The target is a carrier domain-containing protein from the Microgenomates group.

Target sequence: MDQTAQSIYKRIAEIVSEVTGSELSDVTPSADLHEDLGMSEIEIAMLVSHIEDEFEILLPKREVKRMMNVFEPVRVANLVELVLEEV

Starting binder sequence: SALREAIREAVEKLMRFLDEAYEGEEFKEEAKKFVEAKKEKFIEALEDEEDAQLAKALINVLEVLVKEPPDAKAIEKFKSFLRLLEKLLN

Predicted starting complex, target first:
């Protein structure tokens, strides 16, 4: 993982840990936001808001809608890639 | 679409209840009435997969709120969720 992607991952992992109360070490790149981290739709909304503020970006509406579907797999690494494309 | 407008109207109504400083029990009762009246219509109206996901998300969140009395922290989280829905529906 290059330096930029690693930096984004660390910042996202901190946000996810804050939103969920999970240990930072549990927020791995392979962790599924719903299945592994147990994020509800409310927590997803908080996550999106914090990411958009932290990185000063707007996540694509289609991807945010996909994240709201708690049955759709979305990994932390997928979110890192999404943010990397928007910065 | 008709579903998108229905979601938008629901979000506006719920935000108005929260702005009027309704007590947690009053908000819980209004959320319960909304879920009972709208759940089948929102779930059955799967004409647009993206809007259907938002309708389902709103119902899921409201169902959690009607099970537990919301405190101030839960209300603020719910407001954040409603604001996101407004942005996604524009």

All structures and changes in binding described here come from prediction, not experiment.

The first mutant changes binder L to A at position 54 and L to T at position 84. Predicted binding is greatly reduced. In the parent sequence, L54 on helix 3 lies against target K65 and M68, while L84 on helix 4 meets target A45, V64 and M68. The mutant has no reliably modelled pose, plausibly because both smaller side chains withdraw nonpolar surface from around M68.

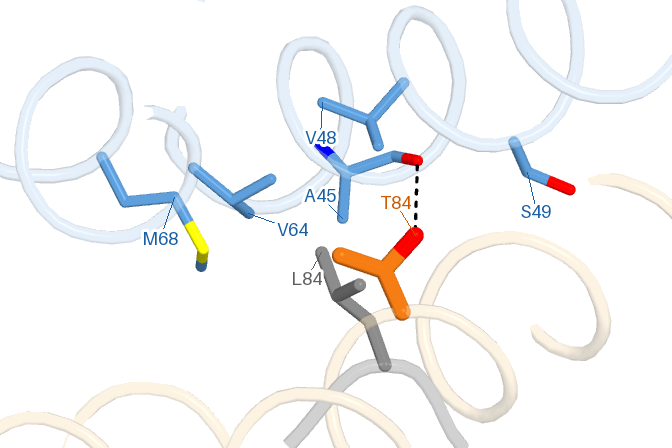
L to T at position 84 near target A45, V64 and M68, with the old side chain gray, the new one orange and target residues blue. Here and below, any dashes link polar atoms that lie close in one sampled model; the discussion ignores those that don't recur across predictions.

Combining E to V at position 50 with F to V at position 81 has a strongly negative predicted effect. E50 forms a salt bridge with target K65, which valine scarcely reaches. F81 spans target E41, I42, A45 and M68, whereas V81 retains only I42. The binder shifts, gaining contacts through S80 and R83 but losing others, including the hydrogen bond from N60 to target E41.

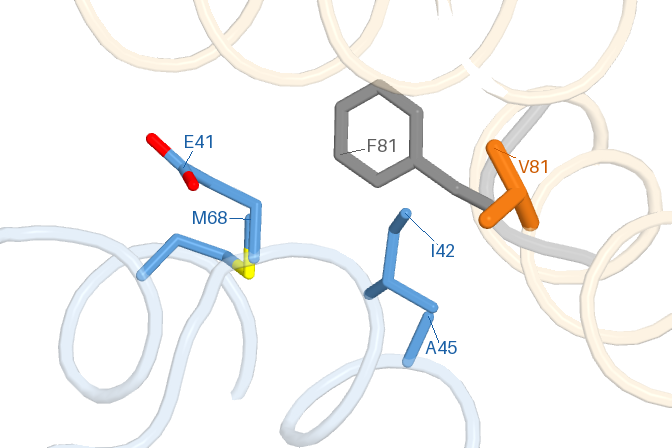
F to V at position 81, with target E41, I42, A45 and M68.

A mutant with K to R at position 77 and L to G at position 88 is predicted to impair binding severely. K77 rests on target I42 and M46, and L88 on target K61, V64 and K65. No dependable complex emerges. Glycine removes the whole leucine side chain and tends to destabilize helices, making it the likelier cause.

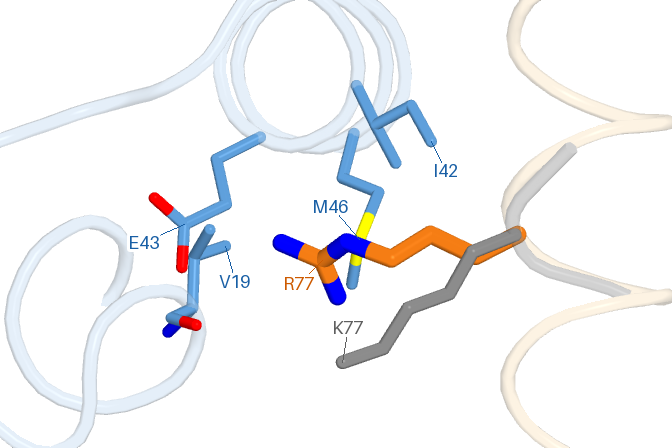
K to R at position 77, overlaid on the parent pose beside target I42 and M46.

Four mutations come together next: E to R at position 50, A to K at position 57, K to R at position 77 and N to K at position 90. Predicted binding falls sharply, and the binder's placement is uncertain. R50 replaces the acidic partner of target K65 with a like charge. K57 could in principle pair with target E41, but may not fit where alanine sits against it.

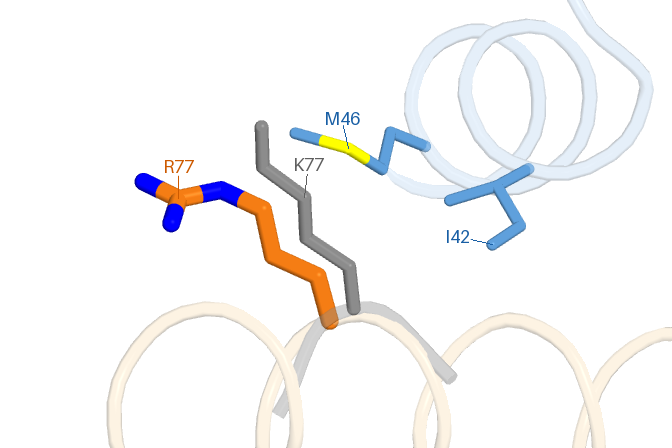
K to R at position 77, superimposed on the parent pose with target I42 and M46.

Another mutant carries L to Y at position 54, K to R at position 56, S to N at position 80 and N to A at position 90. The predicted effect is strongly negative, with no trustworthy pose. Binder K56 and S80 have no persistent target contacts, and N90 makes a backbone hydrogen bond to target K61. Tyrosine may be a poor fit for the leucine's place against target K65 and M68.

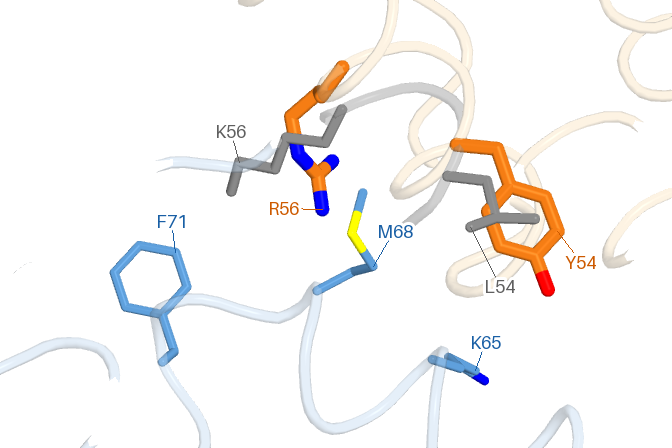
L to Y at position 54 and K to R at position 56, with target K65, M68 and F71.

With K to Y at position 77 and F to H at position 81, predicted binding is again much reduced. The complex cannot be modelled with confidence. Histidine is smaller and more polar than phenylalanine, and probably suits the nonpolar patch of target I42, A45 and M68 less well, although Y77 may also contribute.

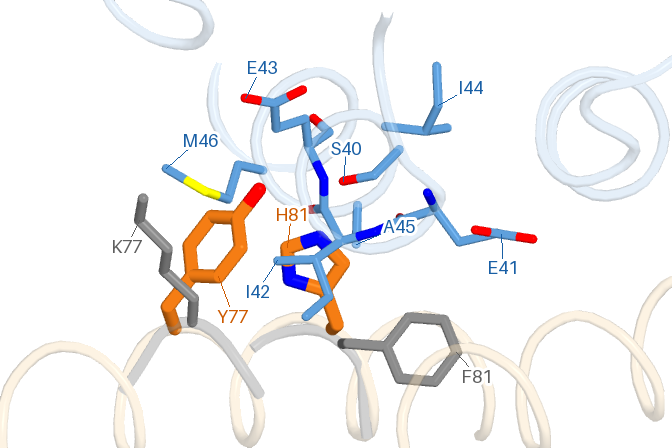
F to H at position 81 and K to Y at position 77, placed on the parent pose near target E41, I42, A45 and M46.

Changing A to D at position 57 and N to K at position 90 is predicted to impair binding greatly. No reliable pose results. Aspartate would put an acid beside target E41, but the earlier mutant with lysine here also fares poorly, so size may matter as well as charge. Both mutants share K90, which prevents a firm assignment.

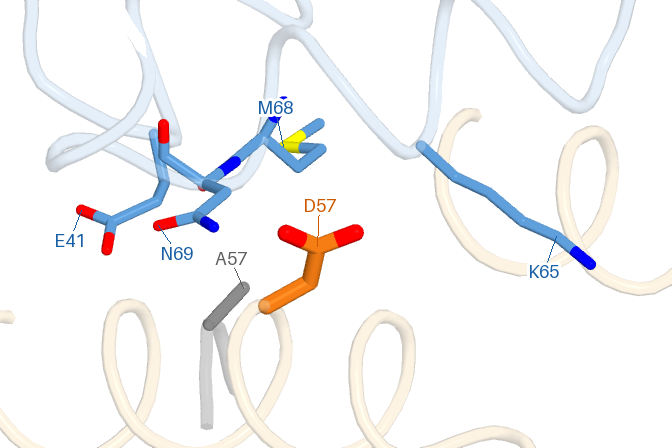
A to D at position 57, overlaid on the parent pose with target E41, M68 and N69.

The next mutant has R to K at position 8 and Q to H at position 53. Predicted binding is improved. Neither residue at position 8 makes lasting contact with the target. On helix 3, H53 preserves the glutamine's contact with target N69 and adds a hydrogen bond to it, a plausible source of the gain. This mutant becomes the parent sequence.

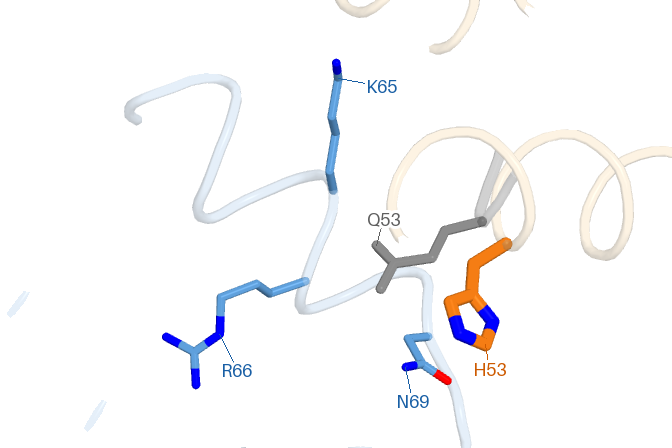
Q to H at position 53, with target K65, R66 and N69.

Pairing K to E at position 77 with S to I at position 80 has a positive predicted effect. E77 keeps contact with target M46 but not I42. Whereas serine has no steady partner, I80 lies against target A45, extending the nonpolar face of helix 4. Binder L84 now reaches target V48, and H53 trades its hydrogen bond to target N69 for one to the K65 backbone. The added packing may explain the gain, and both mutations enter the parent sequence.

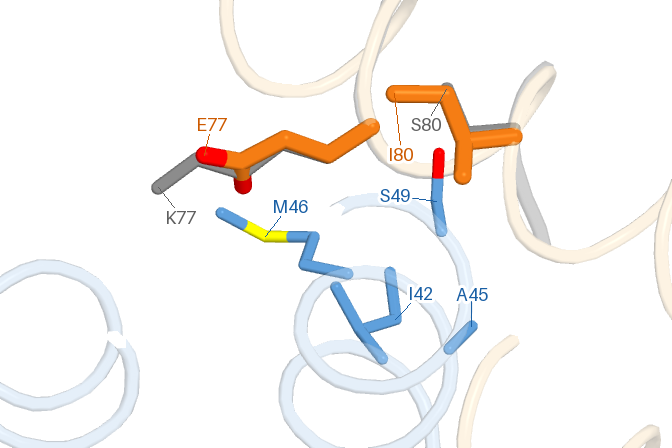
K to E at position 77 and S to I at position 80, with target I42, A45 and M46.

Introducing L to Y at position 54 and E to L at position 77 greatly reduces predicted binding. Leucine might seem a natural neighbor for target M46, yet the mutant has no well-defined pose. Y54 recurs here from another poorly scoring mutant, again suggesting that position 54 prefers leucine.

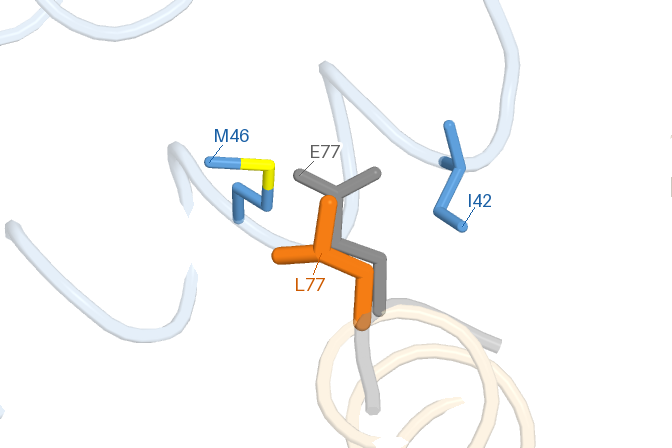
E to L at position 77, with target I42 and M46.

For E to F at position 50 with E to W at position 77, the predicted effect is strongly negative. W77 broadens its contacts to target V19, I42 and M46. F50 lies against target K65 but cannot form the salt bridge, and H53 loses its hold on K65, bonding to target N69 again. The extra aromatic surface apparently does not compensate.

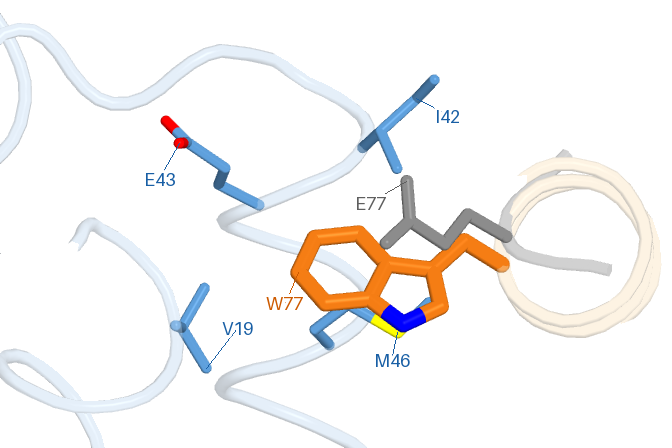
E to W at position 77, with target V19, I42 and M46.

Mutating K to R at both position 67 and position 87 leaves predicted binding essentially unchanged. Position 67 has no stable target contact either way. R87 retains the lysine's salt bridge with target E52, touches target L58 and hydrogen bonds to the backbone of target L59. These additions bring no evident benefit, and the parent sequence is retained.

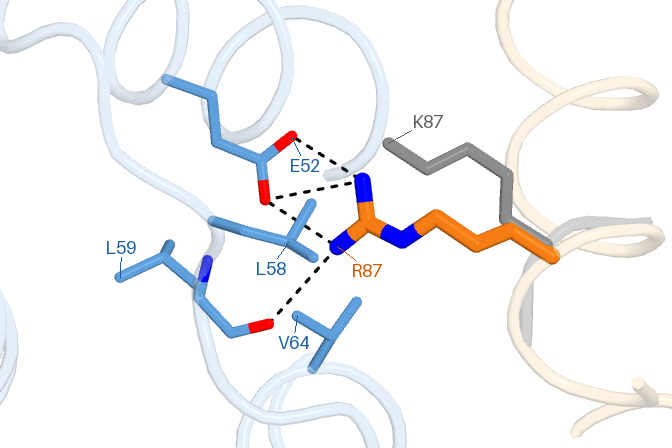
K to R at position 87, with target E52, L58 and L59.

A further mutant combines N to M at position 60, F to L at position 78, F to M at position 81 and K to Y at position 87. Predicted binding is severely reduced, and no credible pose is found. The new side chains cannot reproduce the hydrogen bond from N60 to target E41 or the salt bridge from K87 to target E52. The F81 ring also goes, while F78 only grazes target I42.

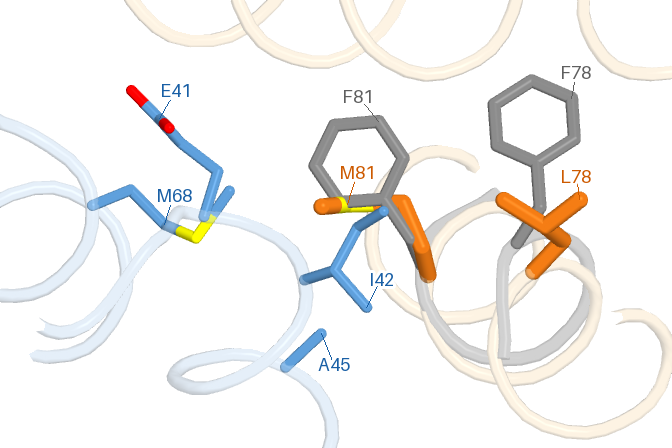
F to M at position 81 and F to L at position 78, with target E41, I42, A45 and M68.

Together, A to W at position 57 and E to I at position 77 are predicted to impair binding heavily. The binding geometry is left unresolved. Tryptophan probably needs far more room than alanine occupies against target E41, though the effect of I77 near target M46 cannot be separated.

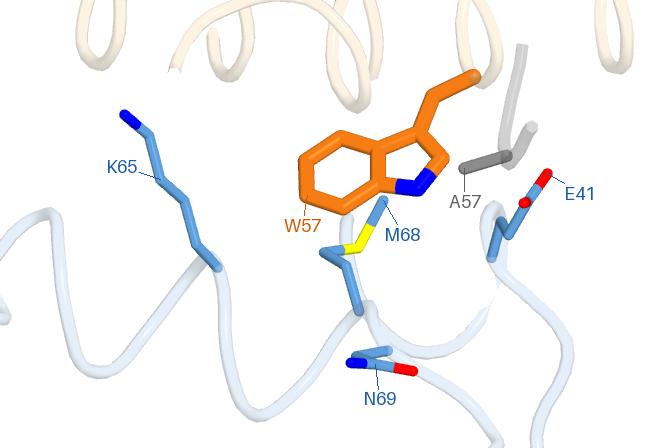
A to W at position 57, with target E41, K65 and M68.

The next mutations are E to D at position 50, H to Y at position 53, F to L at position 78 and F to Y at position 81. Their predicted effect is strongly negative. Y81 and L78 preserve the parent's contacts, but the shorter D50 no longer pairs with target K65, and Y53 lacks the hydrogen bond to its backbone. Binder L84 also loses target M68. Reach and geometry around K65 therefore seem to matter, beyond charge alone.

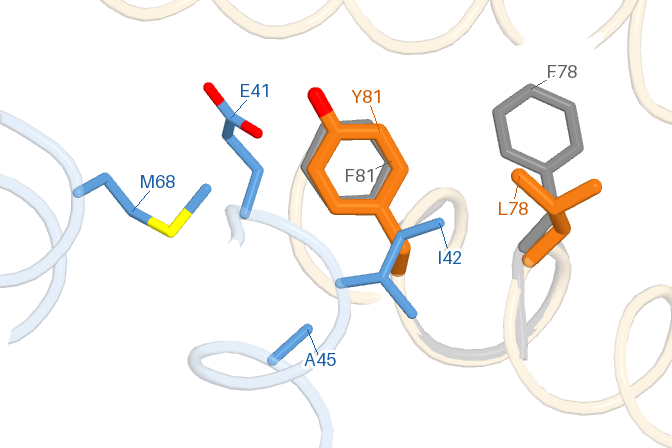
F to Y at position 81 and F to L at position 78, with target E41, I42, A45 and M68.

With D to L at position 51 and A to I at position 57, predicted binding drops steeply. In the current parent sequence, D51 forms another salt bridge with target K65. Leucine cannot supply it, and branched isoleucine may crowd target E41. The modelled pose is unreliable.

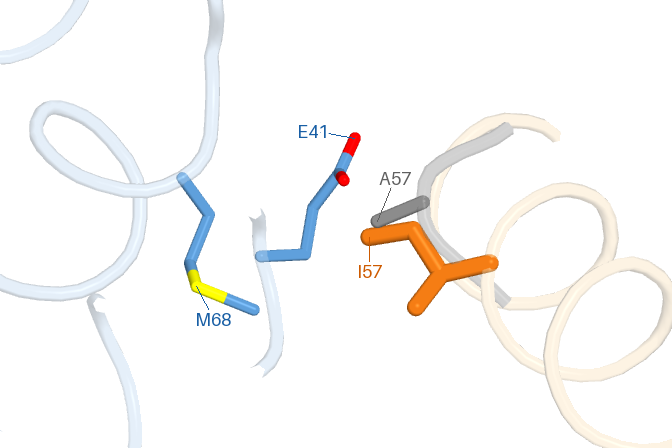
A to I at position 57, with target E41 and M68.

A mutant with M to K at position 15, K to Y at position 38, V to A at position 64 and K to R at position 87 is predicted to improve binding. Binder positions 15, 38 and 64 make no sustained target contact. R87 again pairs with target E52 and bonds to the L59 backbone, while F81 loses target E41 and L84 loses target M68. The contacts do not explain the gain, especially as the earlier R87 mutant is neutral. All four mutations pass into the parent sequence.

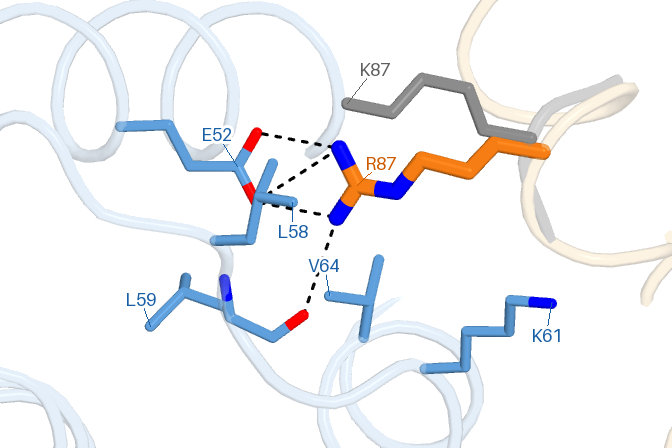
K to R at position 87, with target E52, L58 and L59.

Changing F to M at position 81 and N to E at position 90 reduces predicted binding. M81 keeps target I42 and A45 and gains E41, but loses M68. E90 gives up the backbone hydrogen bond to target K61. Binder H53 and I80 also lose contact with target M68 and M46, respectively, suggesting a looser fit. The parent sequence stands.

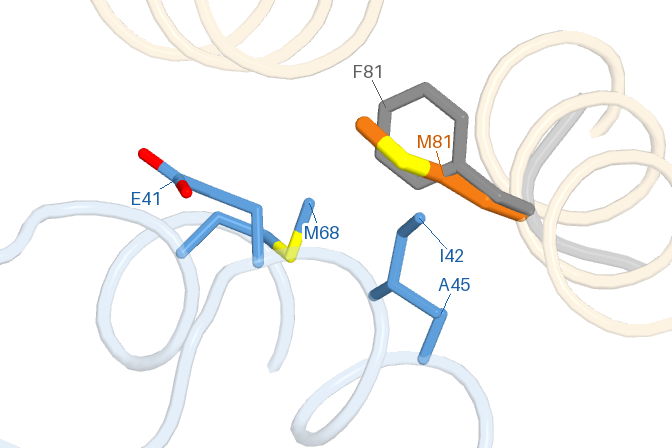
F to M at position 81, with target E41, I42, A45 and M68.

The best design carries K8, K15, Y38, H53, A64, E77, I80 and R87, and its predicted binding is greatly improved over the start, with a confidently modelled interface.

Final binder sequence: SALREAIKEAVEKLKRFLDEAYEGEEFKEEAKKFVEAYKEKFIEALEDEEDAHLAKALINVLEALVKEPPDAKAIEEFKIFLRLLERLLN

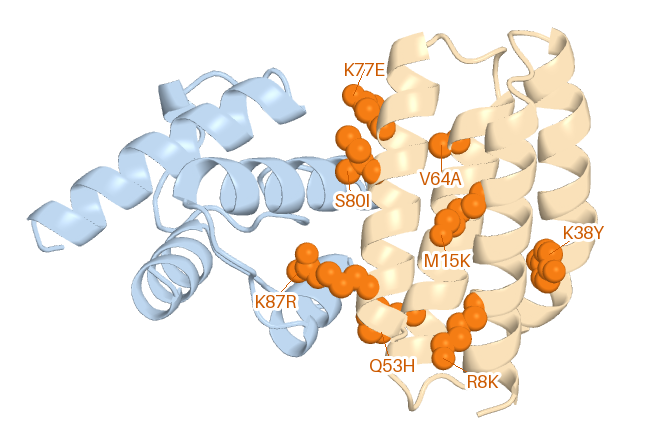
The final complex, with the target pale blue, the binder pale orange and side chains that differ from the start as orange spheres.

Since every mutant changes several residues, preferences at single positions remain inferences. The predictions favor a nonpolar center formed by binder L54, I80, F81, L84 and L88, covering target I42, A45, M46, V48, V64 and M68. Around it, they favor glutamate at position 50 and histidine at 53 for target K65, small alanine at 57 and hydrogen-bonding asparagine at 60 for target E41, and lysine or arginine at 87 for target E52. Glutamate at 77 and asparagine at 90 complete the edges. The predictions disfavor mutants that shrink the central leucines, replace F81, enlarge position 57, put tyrosine at 54, or exchange the polar partners of target K65 for hydrophobic bulk.